# Designing a nanobody against an archaeal thioredoxin-like fold protein

The target is a thioredoxin-like fold domain-containing protein from Archaea.

Target sequence: MKIQLFTQRECAKCPPAKEIVNQLNTEHGIDMVEFDVETVDGMAEAAYYGILSTPSVVLVDGVGDEIISWRGVSPDKAKIVSLLRENQ

Starting nanobody, numbered sequentially along the chain: EVQLVESGGGLVQPGGSLRLSCAASGRTFDIGAMGWFRQAPGQEREFVALIFLRGDFTDYSDSAKGRFTISRDNAKNTVYLQMNSLKPEDTGVYFCAAADARPPGSVYWGQGTQVTVSS

Modelled complex:
Amino acid sequence: MKIQLFTQRECAKCPPAKEIVNQLNTEHGIDMVEFDVETVDGMAEAAYYGILSTPSVVLVDGVGDEIISWRGVSPDKAKIVSLLRENQ
Amino acid sequence: EVQLVESGGGLVQPGGSLRLSCAASGRTFDIGAMGWFRQAPGQEREFVALIFLRGDFTDYSDSAKGRFTISRDNAKNTVYLQMNSLKPEDTGVYFCAAADARPPGSVYWGQGTQVTVSS
């Protein structure tokens, strides 16, 4: 499982989402990648997962298929932890 | 394939306005986002504006905020950049980019249109 975090440079709602994703990475060891939609690569990834707002978080499996997402809102930490425990 | 054709560039005085167009053709159904990037001589391409085509989200660089507006005409598969209050530092080649929502994600580029802001 991997967390994809979609942000932009001036994003008032992004700091809470970044904090949650950072906690998941440090406390539970889940891999994470942040995509800045203001870059070419971030724009392409956002288009692929149908991202329409920031912050958005997509939890993906080993082949990149979406398991669950939070779009325009911070992710649910407890739900992600629950999903990690189910796949152990 | 997707082809992108920019137009609307030119020479304009400081404080002037230009409207850039980017017409998309080919397999355009799966384009999820379009944007504008610009490049001055000897510089890297820099982000100017972005629009997600399946929603209302737009985004601008700090230098573009308040002066530039990105918009779309879905019937024409065309994205516009309205540039107001132009400054000499806005001079450069403006490139349209389109991001494909299909695997593998692809980015298509136009050939660019020159914008020159000079007295």

All structures here are computed, and every statement about binding comes from a prediction of the interface rather than a measurement.

## The three CDR loops

The first candidate carries F57->R in CDR2, which would seem to leave predicted affinity lower than that of the starting template. The binder's F57 lies against target Q8, L52 and S53, whereas the arginine variant cannot be placed reliably on the target. A flat, nonpolar ring probably suits the L52 surface better than a flexible, charged chain.

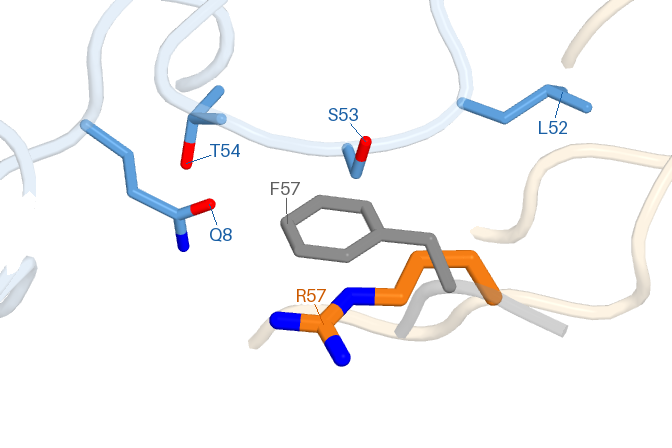
F57->R beside target Q8, L52 and S53, with the old side chain in gray, the new one in orange and target residues in blue. In every panel, a dashed line is a polar contact in that particular model; the text follows the consensus of the predictions, so the two can differ.

The binder with A33->W in CDR1 is a weaker predicted hit than the template. The alanine only grazes M43 and A47 on a target helix, and with tryptophan the binding geometry becomes uncertain. The gap may be too small for an indole ring.

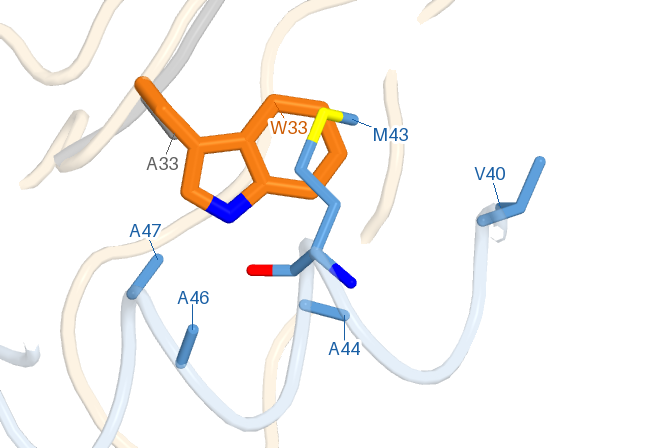
A33->W, laid onto the earlier design's pose, near target V40, M43, A44, A46 and A47.

Together, M34->L + P104->R make the binder bind better in the prediction, and this candidate becomes the template. CDR1 residue 34 only brushes target M43, before and after. In CDR3, P104 has no lasting contact, but R104 forms a salt bridge with target E45, rests against Y48 and Y49, and hydrogen-bonds to Y49, while the binder's P103 leaves Y48. Arginine suits a site where an acid adjoins aromatic rings, although neither substitution is tested alone.

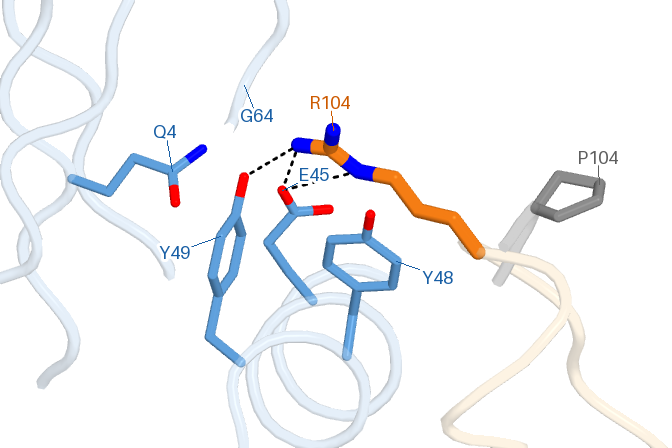
P104->R with target E45, Y48 and Y49.

## Around target L52 and A47

After F52->R in CDR2, the binder is predicted to bind far more loosely. F52 nestles among target V37, A46 and L52, and the arginine variant has no dependable docking position. Burying a charge among these nonpolar side chains is probably costly.

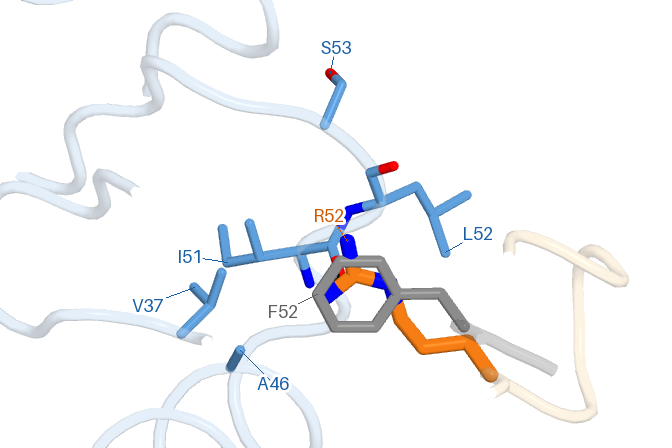
F52->R among target V37, A46, I51 and L52.

Introducing G55->N in CDR2 brings a decline in predicted binding. Glycine scarcely reaches target L52, while asparagine lies against it and hydrogen-bonds to its backbone. However, the binder's F52 loses target V37. The loop may have to adjust to accommodate a side chain, at a cost the new bond does not repay.

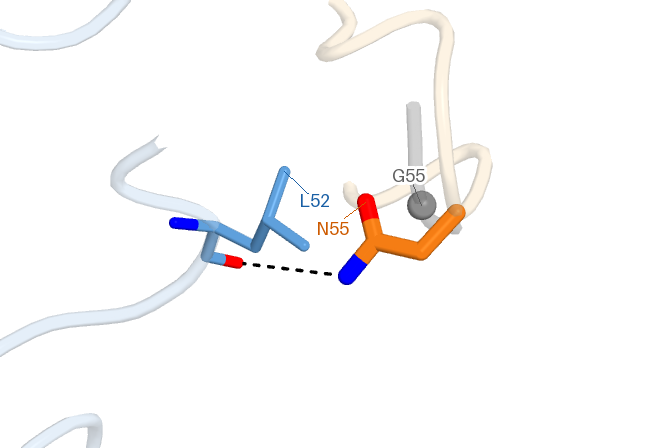
G55->N beside target L52.

The binder bearing G32->K in CDR1 is expected to stick to the target less well than the template. Lysine turns a glancing contact with target A47 into a firmer one, but the binder's F52 again parts from target V37. The methyl group of A47 offers a long, charged side chain little in return.

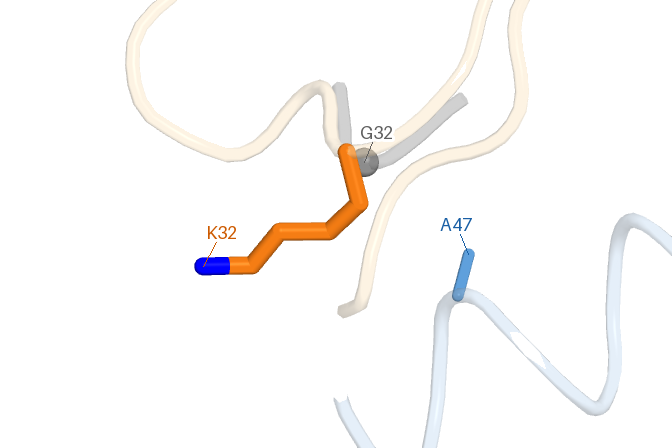
G32->K beside target A47.

Applied to the current template, F57->R would seem to leave predicted affinity much lower. The phenylalanine here covers target L52 and S53, and replacing it once more leaves the complex poorly defined. The substitutions gained in CDR1 and CDR3 do not appear to make this ring dispensable.

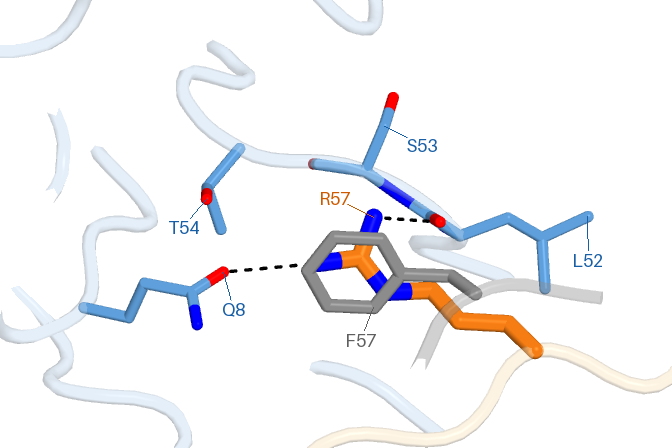
F57->R in the updated template, near target Q8, L52 and S53.

## Contacts with the target's acidic residues

The candidate with D59->G + R104->Q is a weaker predicted hit than the template. In CDR2, D59 hydrogen-bonds to target Q8 and lies against E38 despite their like charges, whereas glycine keeps only a faint contact with Q8. In CDR3, the neutral Q104 holds none of arginine's contacts with target E45, Y48 and Y49.

Elsewhere, the binder's K65 pairs with target E10, P103 returns to Y48 and L50 loses M43. Both substitutions remove polar interactions, so the decline cannot be assigned to either.

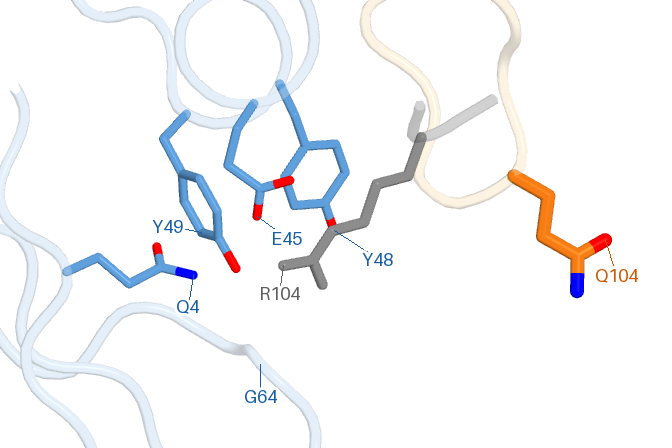
R104->Q near target E45, Y48 and Y49.

In the model, F57->E + D59->E make the binder bind much worse. F57 had covered target L52 and S53 and D59 had bonded to Q8, but the double glutamate variant finds no convincing placement. One acid replaces a ring beside a leucine, and the other may push negative charge closer to target E38. Either could be responsible.

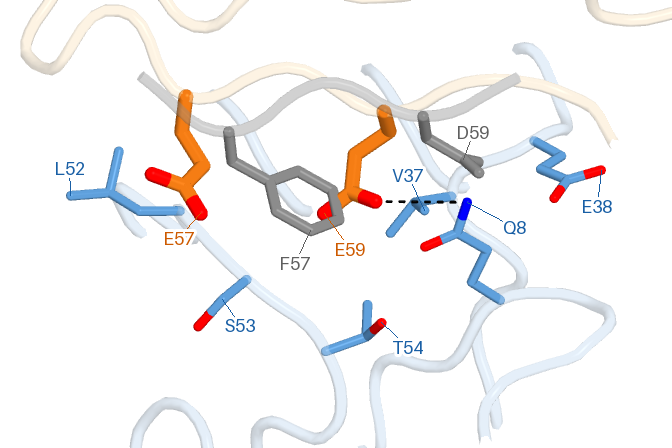
F57->E + D59->E near target Q8, E38, L52 and S53.

## The nonpolar surface from M43 to L52

After G32->T, the binder is expected to bind more loosely. Threonine touches target A47 as lightly as glycine does, yet contacts shift around it. The binder's F37 gains M43 and F52 gains I51, while A33 loses M43, F52 loses V37 and A99 loses A44. Since lysine also fares worse here, glycine may permit a loop shape that larger residues disturb.

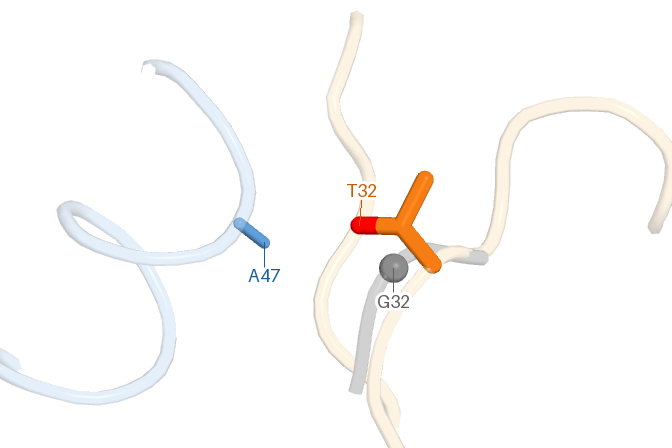
G32->T beside target A47.

Introducing G55->L brings a steep decline in predicted binding. Leucine makes the nonpolar contact with target L52 that glycine hardly offers, but the binder's L50 and F52 both lose target V37, and D59 no longer lies against E38. As with asparagine, a local gain seems to unsettle the rest of CDR2.

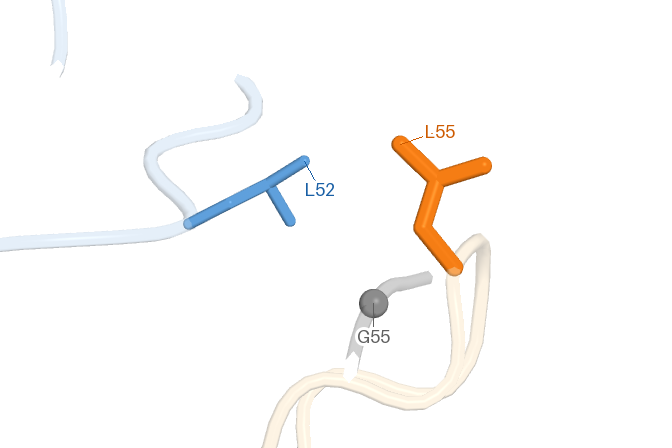
G55->L beside target L52.

The binder bearing F52->I + F57->H is predicted to stick far less well than the template. Of the target residues F52 reaches, I52 keeps L52 but gives up V37 and A46. H57 stays on L52 and hydrogen-bonds to its backbone, but lets go of S53.

The binder's A33 also loses M43 and L50 loses V37, while framework F37 gains T39 and M43. These smaller side chains probably cover the surface less fully than the phenylalanines, though their effects cannot be separated.

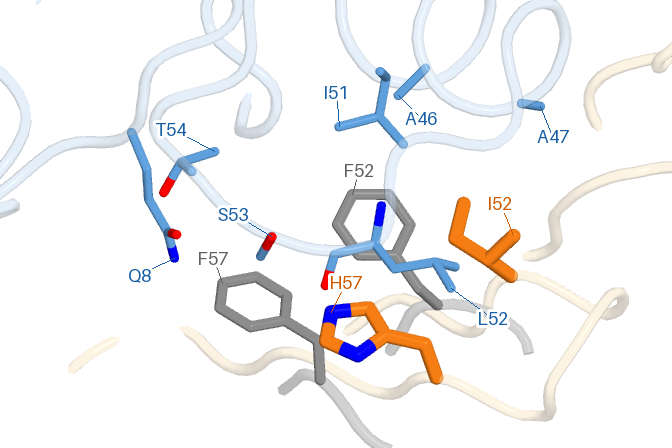
F52->I + F57->H with target A46, I51, L52 and S53.

It would seem that A33->L leaves predicted affinity lower. Leucine contacts target M43, as alanine does in this template, and the binder's F37 joins it there. But L50 loses M43, and F52 loses V37 and A46. The larger side chain may crowd neighbors that already fit well.

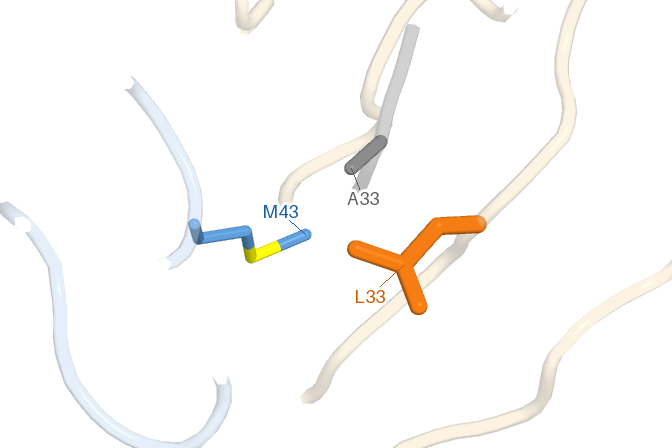
A33->L against target M43.

The candidate with F57->P is a weaker predicted hit than the template. Proline retains target L52 but not S53, and the binder's L50 and F52 both withdraw from V37. Nonpolar character alone seems insufficient, perhaps because proline has less reach and constrains the backbone.

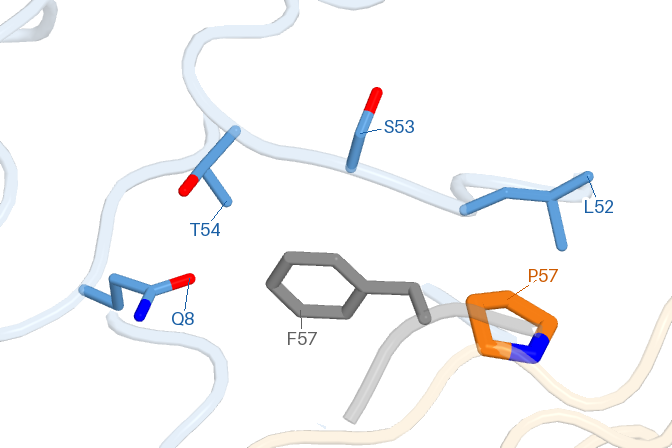
F57->P near target Q8, L52 and S53.

## CDR3 and the target helix

By prediction, A97->R makes the binder bind much worse. At the base of CDR3, A97 makes only marginal contact with target M43, and arginine leaves the complex without a trustworthy arrangement. There is probably neither room nor a charge partner beside target V40 and M43.

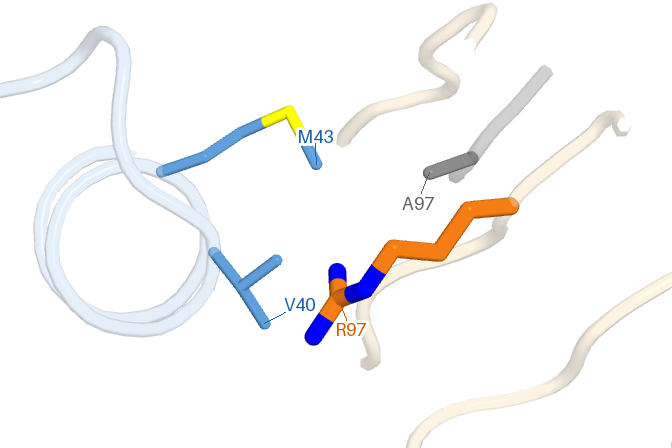
A97->R near target V40 and M43.

After P103->R, the binder is predicted to bind far more tightly, and this candidate becomes the template. P103 has no persistent target contact, and R103 merely skims Y48. The binder's F52 gains target I51, while R104 loses its hydrogen bond to Y49.

These contacts do not explain so large a gain. Removing proline may free the loop, or the added positive charge may complement an acidic target surface, but both ideas remain conjecture.

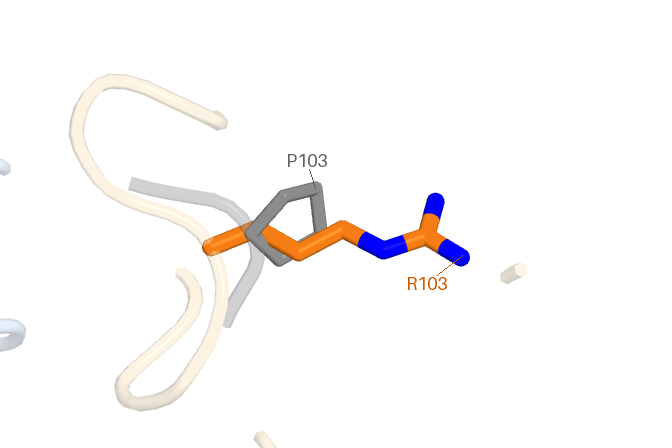
P103->R, with no target residue close enough to be drawn.

## CDR1 and CDR2 along the helix and adjoining loop

Introducing A33->I + F52->R brings a large decline in predicted binding. I33 extends alanine's contact with target M43 to A46 and A47. R52 stays against I51 and L52 and hydrogen-bonds to the I51 backbone, but lacks phenylalanine's contacts with V37 and A46.

The binder's L50 loses V37 and M43, and D59 slips from E38, although F37 gains M43 and V107 gains A44. Arginine is the likelier cause, since it also does badly alone in an earlier template.

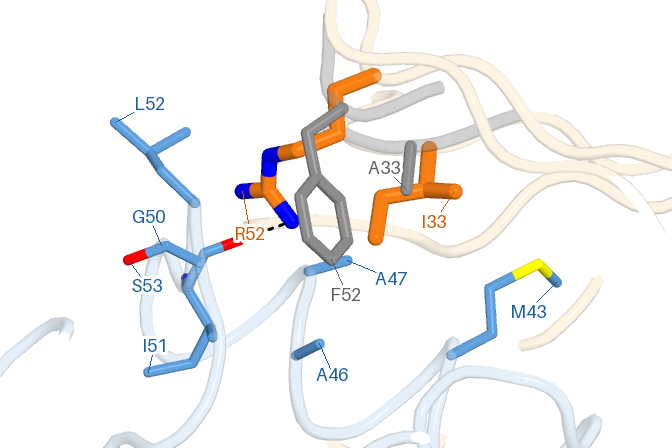
A33->I + F52->R with target M43, A46, A47, I51 and L52.

The binder bearing F52->R + R54->K is expected to stick much less well than the template. R52 again bonds to the backbone of target I51 and touches L52, leaving V37 and A46 behind. Nearby in CDR2, K54 loses the slight contact R54 had with target L52. The binder's L50 comes away from V37 and M43 as F37 gains T39 and M43. A backbone hydrogen bond appears to be a poor exchange for the ring's nonpolar contacts.

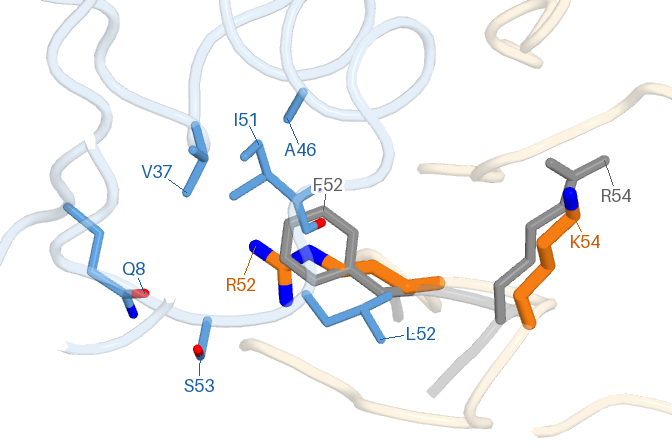
F52->R + R54->K near target V37, A46, I51 and L52.

It would seem that A33->I + G55->N leave predicted affinity about where it was, so the template is retained. I33 adds target A46 and A47 to alanine's contact with M43, and N55 replaces glycine's faint touch on L52 with close contact and a backbone hydrogen bond. The binder's F37, R54 and V107 gain M43, L52 and A44 respectively, but L50 loses M43 and F52 loses V37 and A46.

Gains and losses may cancel. Isoleucine could be offsetting the cost seen earlier with asparagine, but it is never tested alone and the template has since changed.

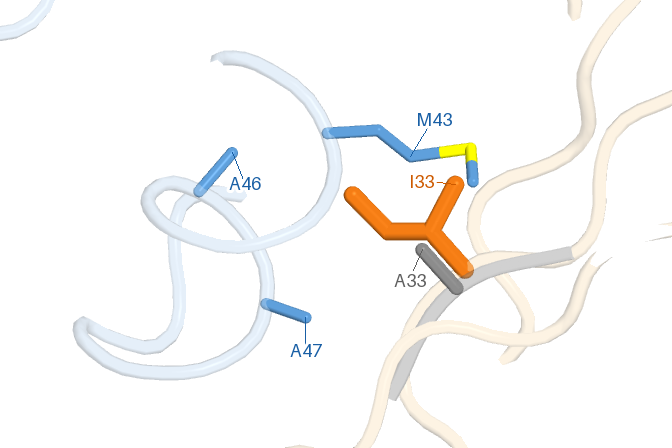
A33->I with target M43, A46 and A47.

## The complete interface

The best design carries M34->L + P103->R + P104->R. It is predicted to bind far better than the starting nanobody, and its interface is modelled with confidence.

Final sequence: EVQLVESGGGLVQPGGSLRLSCAASGRTFDIGALGWFRQAPGQEREFVALIFLRGDFTDYSDSAKGRFTISRDNAKNTVYLQMNSLKPEDTGVYFCAAADARRRGSVYWGQGTQVTVSS

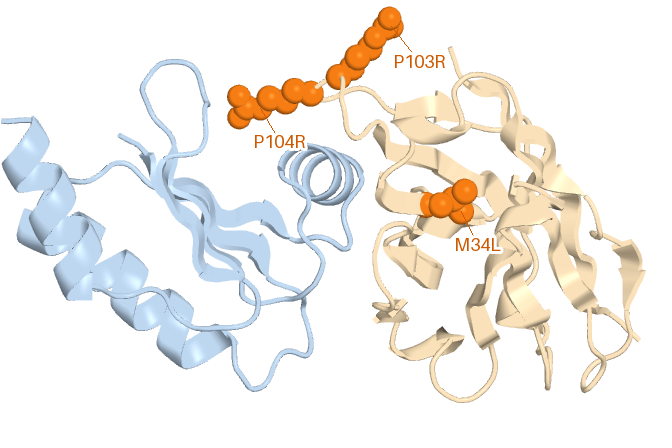
The final complex, with the target in pale blue, the binder in pale orange and side chains that differ from the start as orange spheres.

The predictions favor a largely nonpolar center with polar contacts around it. The binder's F52 spans target V37, A46, I51 and L52, and F57 also covers L52; every candidate replacing either phenylalanine fares worse. The binder's L50, A33 and A99 surround target M43, while F37, V107 and W109 cover V40 and F47 meets E38. Of these supporting positions, only 33 is varied.

Around that center, the favored design has arginine at 104 to meet target E45, Y48 and Y49, and arginine at 103, whose large predicted benefit remains unexplained. The binder's D59 hydrogen-bonds to target Q8, and its D62 and K65 form salt bridges with R9 and E10, although their individual worth is not established.

The models generally prefer small residues at binder positions 32, 33, 55 and 97, with I33 and N55 tolerated as a pair. They disfavor charged side chains at 52, 57 and 97, and added bulk that buys a local contact while drawing L50 and F52 away from the target's nonpolar surface.